Biochemist: Which surface does our minibinder cover on this nitroreductase from Streptomyces sp. WM6386?

The target sequence is MHLHLFLYRKSRGKIMGHFGRLDAMLLTTTGRKTGLARTLPVGYVYDNGRYIVCAAPGHFDVPGGPQASHPAWFHNVRATPQESVAIGPEQFPATVRILAGDERDRRWREFCEVFPFIAEFQKRASRPIPVLEITPDDLDPQEL

The 86-residue starting binder is PNYTKEEAKELAEDLFKVYKELMKELESEFEFSDEKIREKALLYIELYLDGGKTPEDFKNLSLEEKKEIAFFVYLYLAQNAGDKED

Folding the sequences together gives this model.
């Protein structure tokens, strides 16, 4: 508890919840191989109770090399969609959905407007960057 | 390209210093070696320039604008910190 409060208090004013025009959360996933909790910051776009994030690769393809894989945290989320989210002082359980088709493409464009570097990452990546929707588990059904 | 490798390295060192200043404002569990930070700072300078900006454009950014770019570097590093472990 104190470690989480310490982290959230420090990040609340500057980076983890908001910095300039950028929003970020702390996402806690379950390690696919280890079962251990893994906490990382991710940038997001908020829309109507939901949070859109993208899983940019940790490295880029080299000429003649193997295709770059998705980041480890994406594989963790795909294996265990139930996550914990912290944004500023708030912490809540959430469920991740991998977006596809026209819904994915629309959210990708919206994300690129806020996080323009991700479009440059996509030019260098050999695979489409995954676009994910994070929905709080306690979201009011009327807002659905 | 509209820049040399040496220009990109100079801007990357500037961004690296801004990153270190940003980290004084953050209380983060994610720490990285200077080597990793410089590597991703260079990547982000190259993305910035390849996206149509010039070295002069970067030099004219305010400290706060440079900190926003450094924050992207931090997010990228932190998001990928577990790739080898999981």
């Amino acid at each position: 508890m104190h470690l989480h409060l310490f982290l959230y208090r420090k990040s609340r004013g500057k980076i983890m919840g908001h910095f300039g025009r950028l929003d970020a959360m702390l996402l806690t996933t379950t390690g696919r191989k280890t079962g251990l909790a893994r906490t990382l910051p991710v940038g997001y776009v908020y829309d109507n109770g939901r949070y859109i994030v993208c899983a940019a690769p940790g490295h880029f393809d080299v000429p003649g090399g193997p295709q770059a894989s998705h980041p480890a945290w994406f594989h963790n989320v795909r294996a265990t969609p139930q996550e914990s989210v912290a944004i500023g002082p708030e912490q809540f359980p959430a469920t991740v959905r991998i977006l596809a088709g026209d819904e994915r493409d629309r959210r990708w464009r919206e994300f690129c407007e806020v996080f323009p570097f991700i479009a440059e990452f996509q030019k260098r990546a050999s695979r489409p960057i995954p676009v994910l929707e994070i929905t709080p588990d306690d979201l009011d059904p009327q807002e659905l | 390209p509209n820049y040399t490798k040496e220009e990109a390295k100079e801007l990357a060192e500037d961004l690296f210093k801004v990153y270190k200043e940003l980290m004084k404002e953050l209380e983060s569990e994610f720490e990285f070696s200077d080597e990793k930070i410089r590597e991703k700072a260079l990547l982000y300078i190259e993305l910035y320039l390849d996206g149509g900006k010039t070295p002069e454009d970067f030099k004219n950014l305010s400290l706060e604008e440079k900190k926003e770019i450094a924050f992207f570097v931090y997010l990228y590093l932190a998001q990928n910190a577990g790739d080898k472990e999981d």

Structural biologist: It covers an aromatic patch around target F117 and F121, neighboring loops, and a strand carrying R38 and P41. Binder helix 2 lies against the patch, while helix 4 reaches across to the strand. Nothing here is measured: the structures and all effects on binding are a model's predictions.

Biochemist: What do the binder replacements K24D, E27W, Y76F and E85N do?

Structural biologist: They are predicted to leave binding about the same. In helix 4, F76 still lies against target P57, G58 and F121, but without the hydroxyl it loses the hydrogen bonds to the P57 and G58 backbone. The other replaced positions make little or no contact. The start remains the running best.

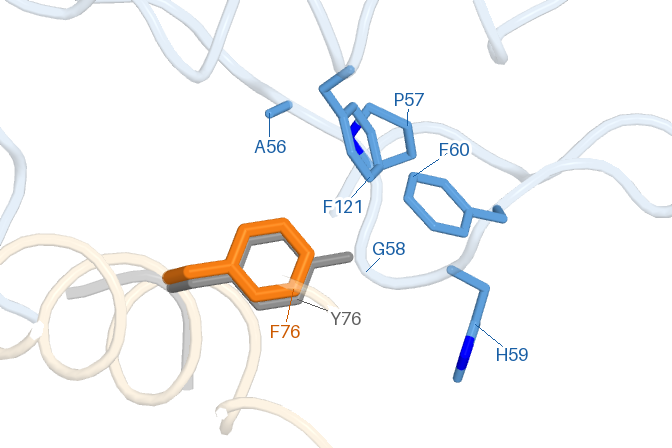
Y76F near target P57, G58 and F121, with the old side chain gray, the new one orange and target residues blue. In every panel, a dashed line is a polar contact in that particular model; only those that persist from model to model count as bonds in the text.

Biochemist: How about K40Q, F71A, D83L and D86W?

Structural biologist: That design is far less likely to bind, by the model, and cannot be placed reliably. Beforehand, binder K40 grazes target G58, F71 covers target F19 and L22, D83 hydrogen-bonds to the backbone of target A72, and D86 pairs with target R38. Losing a ring and both carboxylates plausibly hurts, but the blame cannot be divided.

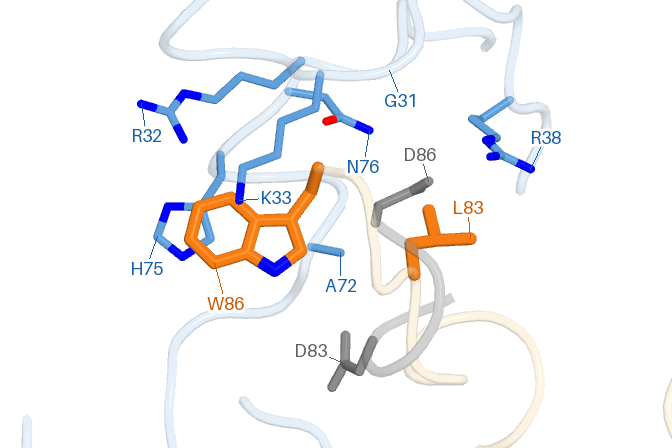
D86W and D83L near target R38, A72 and N76.

Biochemist: And E29K with L43F?

Structural biologist: Predicted binding hardly changes. In helix 2, F43 meets target F60 and F121 as leucine does, so the ring finds no new partner. Loop position 29 loses only a faint touch on target L3.

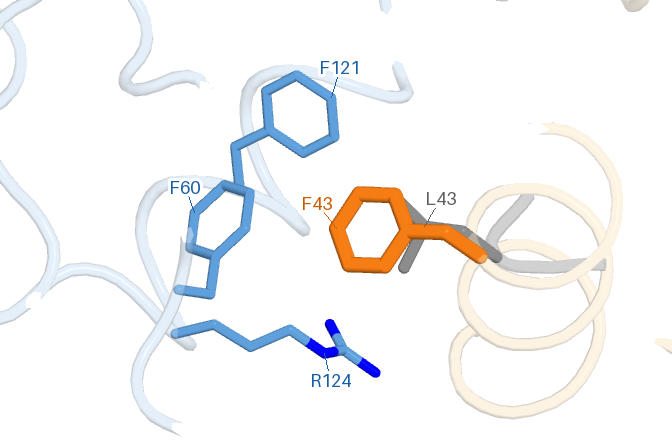
L43F beside target F60, F121 and R124.

Biochemist: What about S28V with L43I?

Structural biologist: The complex is predicted to be about as stable. The binder shifts, and I43 keeps target F60 but loses F121, while loop residue V28 just reaches target I15. Contacts come and go elsewhere, perhaps balancing out.

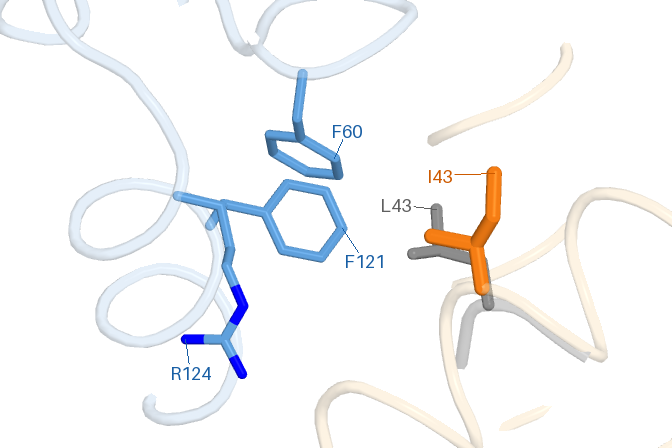
L43I beside target F60, F121 and R124.

Biochemist: What happens with L26I and E85M?

Structural biologist: By the model, binding is about equally likely. Loop position 26 trades a brush with target K10 for packing against I15, and position 85 skims target R38 instead of T34. None of the replacements so far is kept.

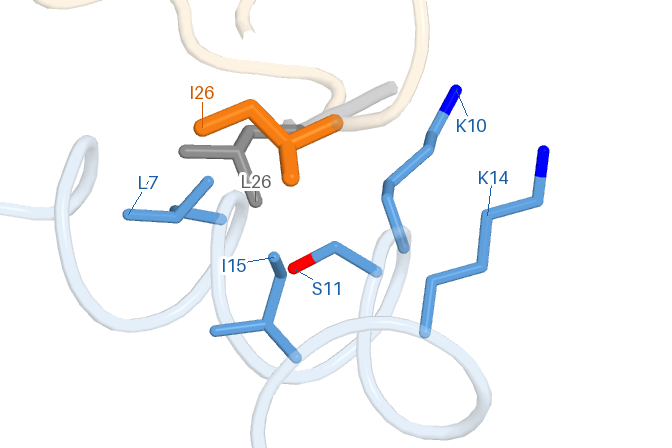
L26I near target K10 and I15.

Biochemist: How do Y44F and D83A fare?

Structural biologist: They are predicted to improve binding, and this design becomes the running best. In helix 2, F44 keeps its ring against target F117 and F121, while A83 gives up the hydrogen bond to target A72. Shedding a hydroxyl may suit that oily patch, though neither replacement is tested alone.

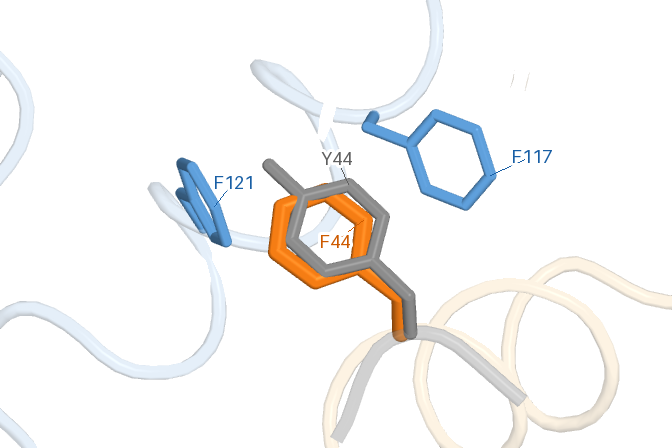
Y44F beside target F117 and F121.

Biochemist: On that background, what does Y74R do?

Structural biologist: It has little predicted effect on binding and is not kept. The helix 4 tyrosine rests on target P41, whereas arginine finds no lasting partner. The binder shifts, and new hydrogen bonds from its D86 to target K33 and T34 may compensate.

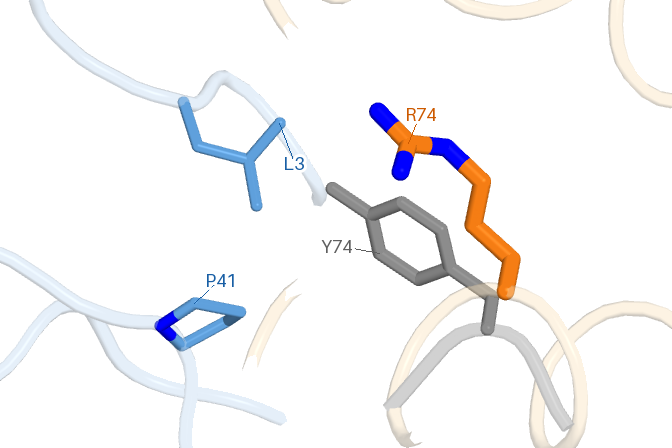
Y74R near target L3 and P41.

Biochemist: And F72G with A83N?

Structural biologist: Predicted stability stays about level, so the running best stands. Glycine removes the helix 4 ring's contacts with target L22, F115 and F117, while N83 sits more closely against target A72. The ring may be dispensable, unless the asparagine masks its loss.

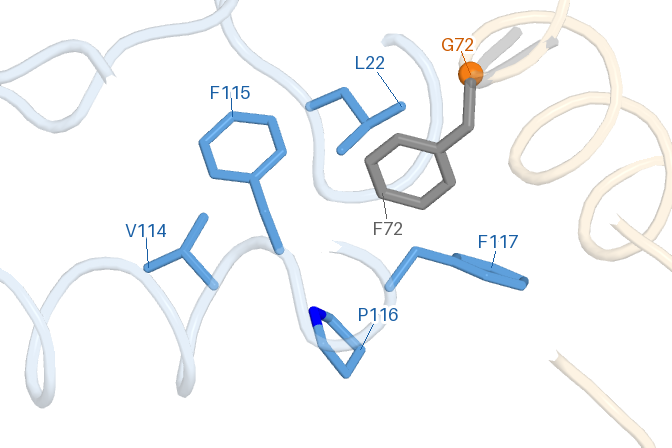
F72G near target L22, F115 and F117.

Biochemist: What about A78I alone?

Structural biologist: It is predicted to destabilize the complex severely. This helix 4 alanine sits against target P41, and isoleucine touches L40 as well. Added contact does not itself explain the loss. My inference is that a branched side chain crowds a spot where helix and strand approach closely.

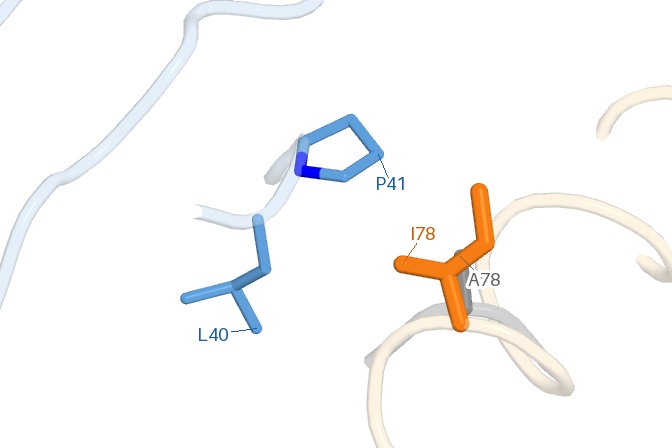
A78I beside target L40 and P41.

Biochemist: And F72Q alone?

Structural biologist: That is predicted to stabilize the complex, and it joins the running best. Glutamine retains target L22 and F117 but lets go of F115. Elsewhere, binder E25 gains a salt bridge with target R9, and binder D86 a backbone hydrogen bond with target K33. Since glycine is also tolerated, the site seems not to need a ring, and a flexible, neutral side chain may let the binder settle better.

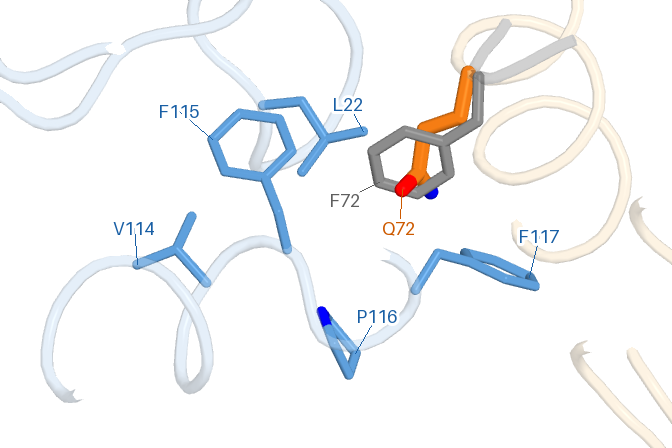
F72Q near target L22, F115 and F117.

Biochemist: What comes of L47M, Y76I, G82Y and A83D?

Structural biologist: This design is more likely to bind, by the model, and all four carry forward. In helix 2, M47 keeps leucine's contacts with target F117, E120, F121 and R124. I76 loses tyrosine's hydrogen bonds but fits against target A56 and F121. Y82 leans on target R38, where glycine has no steady contact, and D83 restores the bond to the backbone of target A72. Broader packing may help, but no single replacement can take the credit.

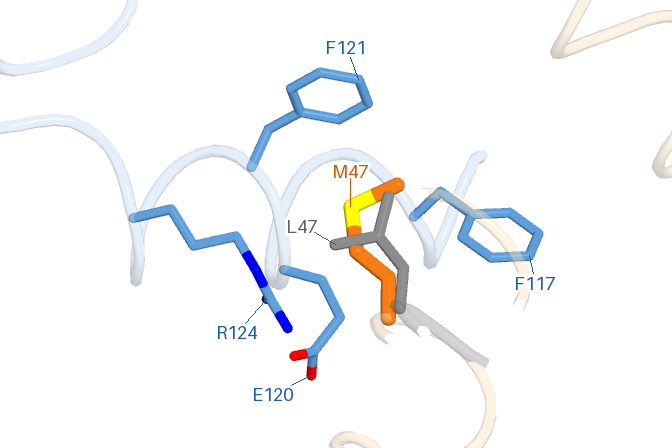
L47M among target F117, E120, F121 and R124.

Biochemist: How about F44K with Y82F?

Structural biologist: The pair is predicted to impair binding greatly. F82 still leans on target R38, but K44 only grazes target F117 and F121, and binder L43 and M47 each lose part of their hold on that patch. A charge amid aromatic rings is the likelier cause, though it is not isolated.

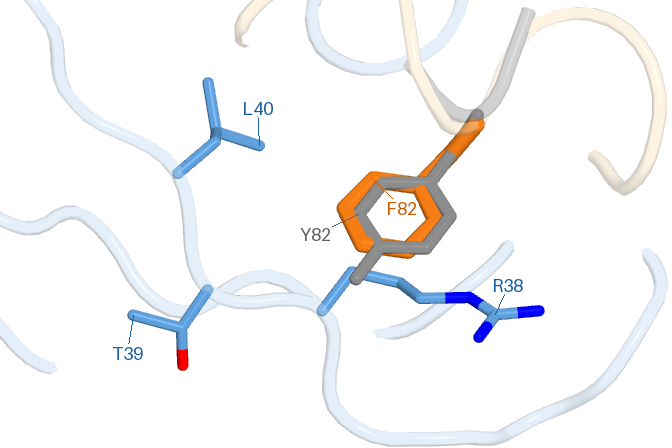
Y82F beside target R38, T39 and L40.

Biochemist: What do E25Y and D86S do?

Structural biologist: They leave predicted binding much as it is. In helix 1, Y25 loses the salt bridge to target R9 and only brushes L7. At the binder's tip, S86 loses all of aspartate's steady contacts, including the salt bridge to target R38 and hydrogen bonds to T34 and N76. Competition from water may make such links worth little.

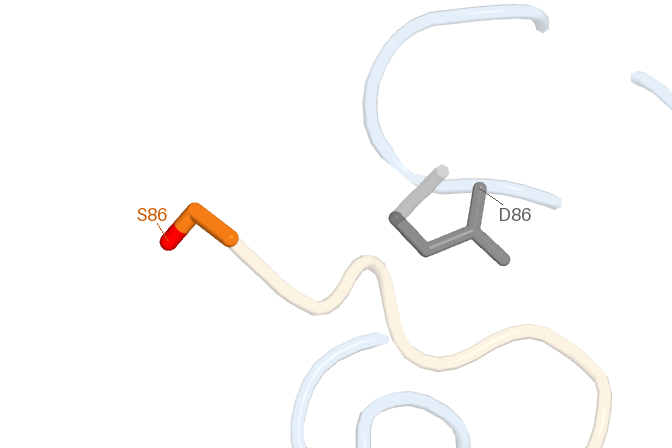
D86S, with the old binder laid onto the new pose and no target residue close enough to draw.

Biochemist: And E27Q with E85I?

Structural biologist: No real change in stability is predicted. Loop position 27 goes from skimming target R12 to a backbone hydrogen bond with target F6. Near the end of helix 4, I85 exchanges a salt bridge with target R38 for glancing contacts.

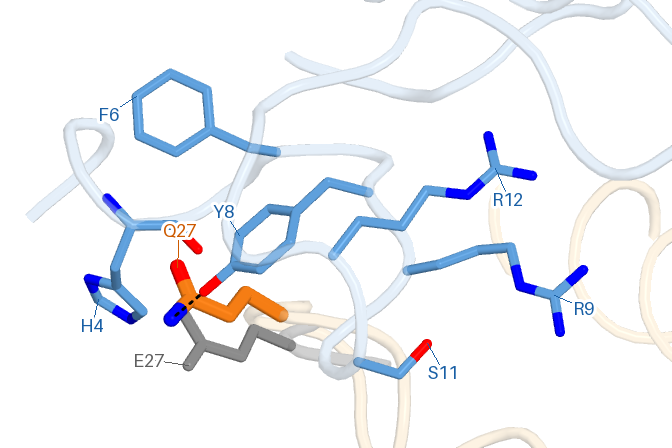
E27Q near target F6 and R12.

Biochemist: What does Y74H do?

Structural biologist: Binding is about as likely, by the model. Histidine loses tyrosine's contact with target P41, as arginine does, suggesting that this particular contact contributes little.

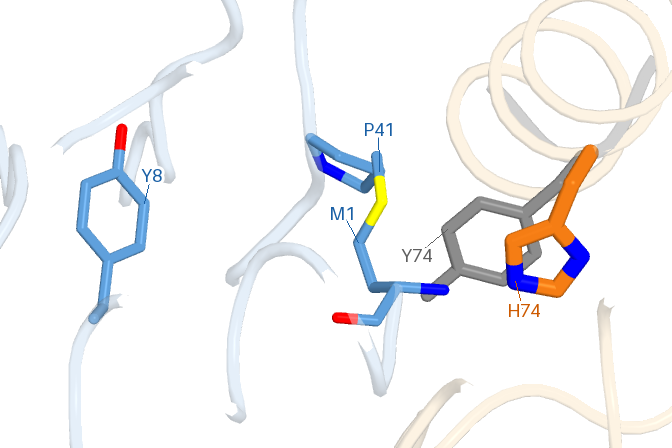
Y74H near target Y8 and P41.

Biochemist: How do E27I, E29D, I69Q and E85H fare?

Structural biologist: Together they are predicted to destabilize the complex sharply. In helix 4, Q69 loses isoleucine's packing against target F117, and H85 loses the salt bridge to target R38. Position 27 still makes only light touches, and 29 has no steady partner. Other designs tolerate replacements at 27, 29 and 85, so I suspect I69Q, without proof.

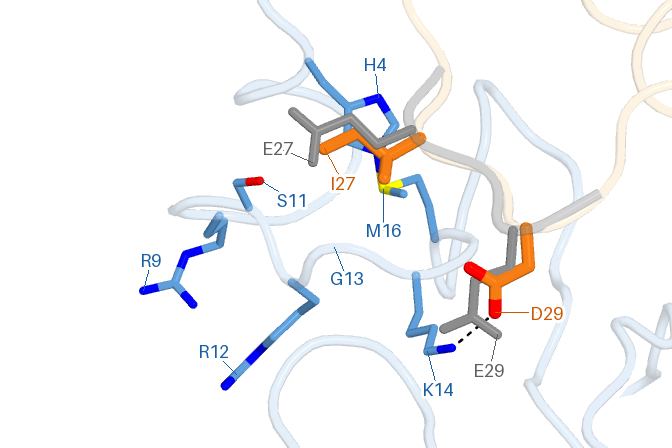
E27I and E29D near target H4, S11, R12 and K14.

Biochemist: What about E46D, Y48W, I69L and Q72R?

Structural biologist: The model makes this design much less likely to bind. The binder shifts, L69 loses target F117, and R72 meets target F115 instead of L22 and F117. In helix 2, W48 keeps target F117 and position 46 still grazes target R124. Disturbed packing around F117 is again a plausible cause, but the four effects cannot be separated.

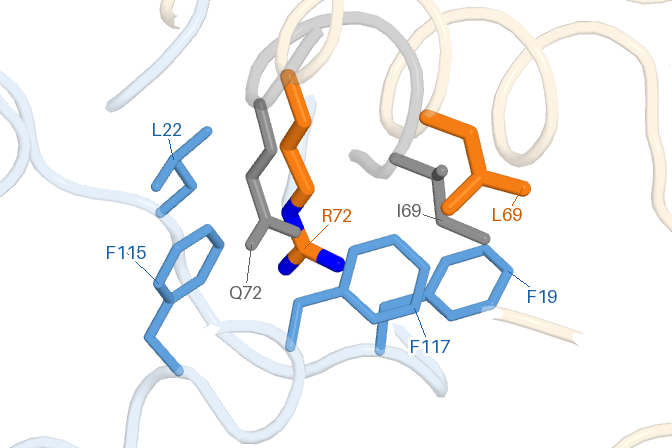
Q72R and I69L near target L22, F115 and F117.

Biochemist: And E25S with E85R?

Structural biologist: Predicted binding is essentially unchanged. S25 loses the salt bridge to target R9 and R85 the one to target R38, further suggesting that these charge pairs are optional.

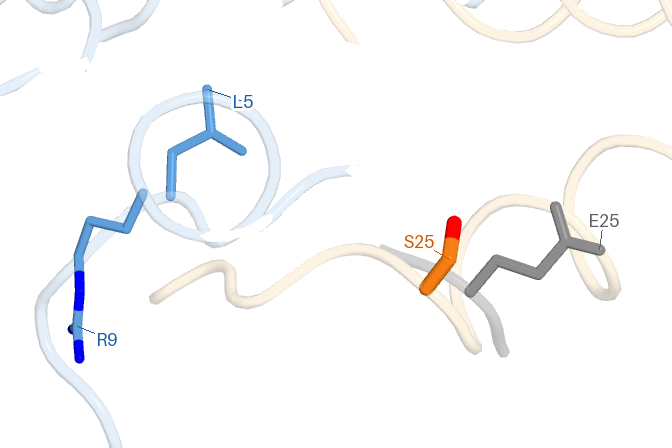
E25S near target L5 and R9.

Biochemist: What happens with L43V?

Structural biologist: It is predicted to make little difference to stability, and leucine stays. The shorter valine holds target F60 but no longer reaches F121, much like isoleucine.

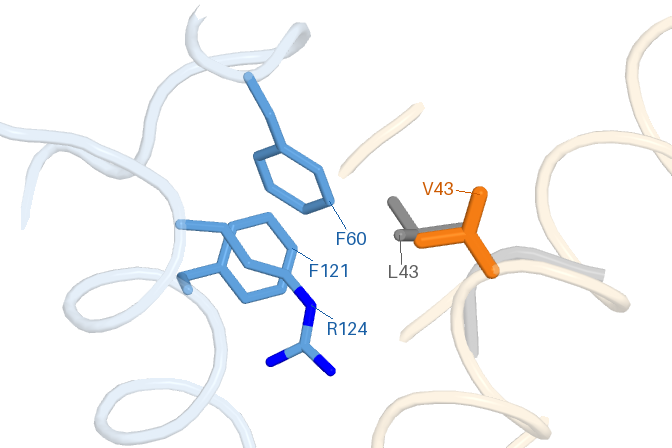
L43V beside target F60, F121 and R124.

Biochemist: Which design is best overall?

Structural biologist: The one carrying Y44F, L47M, F72Q, Y76I and G82Y, with position 83 back at aspartate. By the model, it is far more likely to bind than the start.

Its sequence is PNYTKEEAKELAEDLFKVYKELMKELESEFEFSDEKIREKALLFIEMYLDGGKTPEDFKNLSLEEKKEIAFQVYLILAQNAYDKED

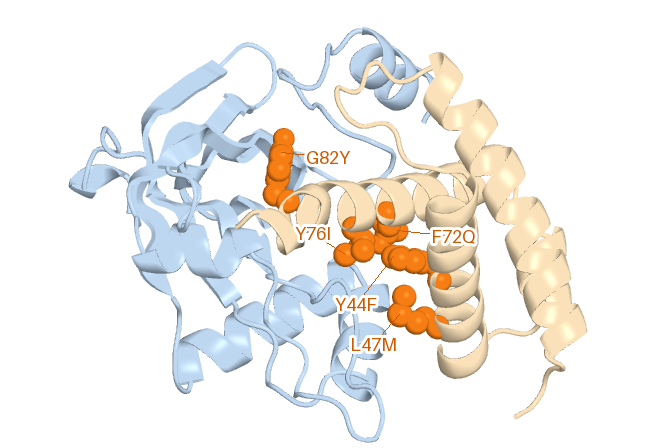
The whole final complex, with the target pale blue, the binder pale orange and side chains that differ from the start as orange spheres.

Biochemist: So what does this target want from a binder?

Structural biologist: The predictions favor hydrophobic cover for target F117 and F121, supplied by binder F44, M47, Y48, I69 and I76. Binder position 43, against target F60, accepts nonpolar side chains of several sizes. The clearest single preferences are glutamine over phenylalanine at 72, and small alanine over isoleucine at 78, facing target P41. The best design also places F71 on target F19, L75 on target P41 and Y82 on target R38, with Q79, N80 and D83 hydrogen-bonding to target backbone, though their separate contributions are unknown.

The predictions argue against bulk at 78 and, less certainly because those replacements come in groups, against positive charge at 44 or 72, replacing I69, or stripping the ring from 71. Binder position 74 and the salt bridges from 25, 85 and 86 appear to leave room for change.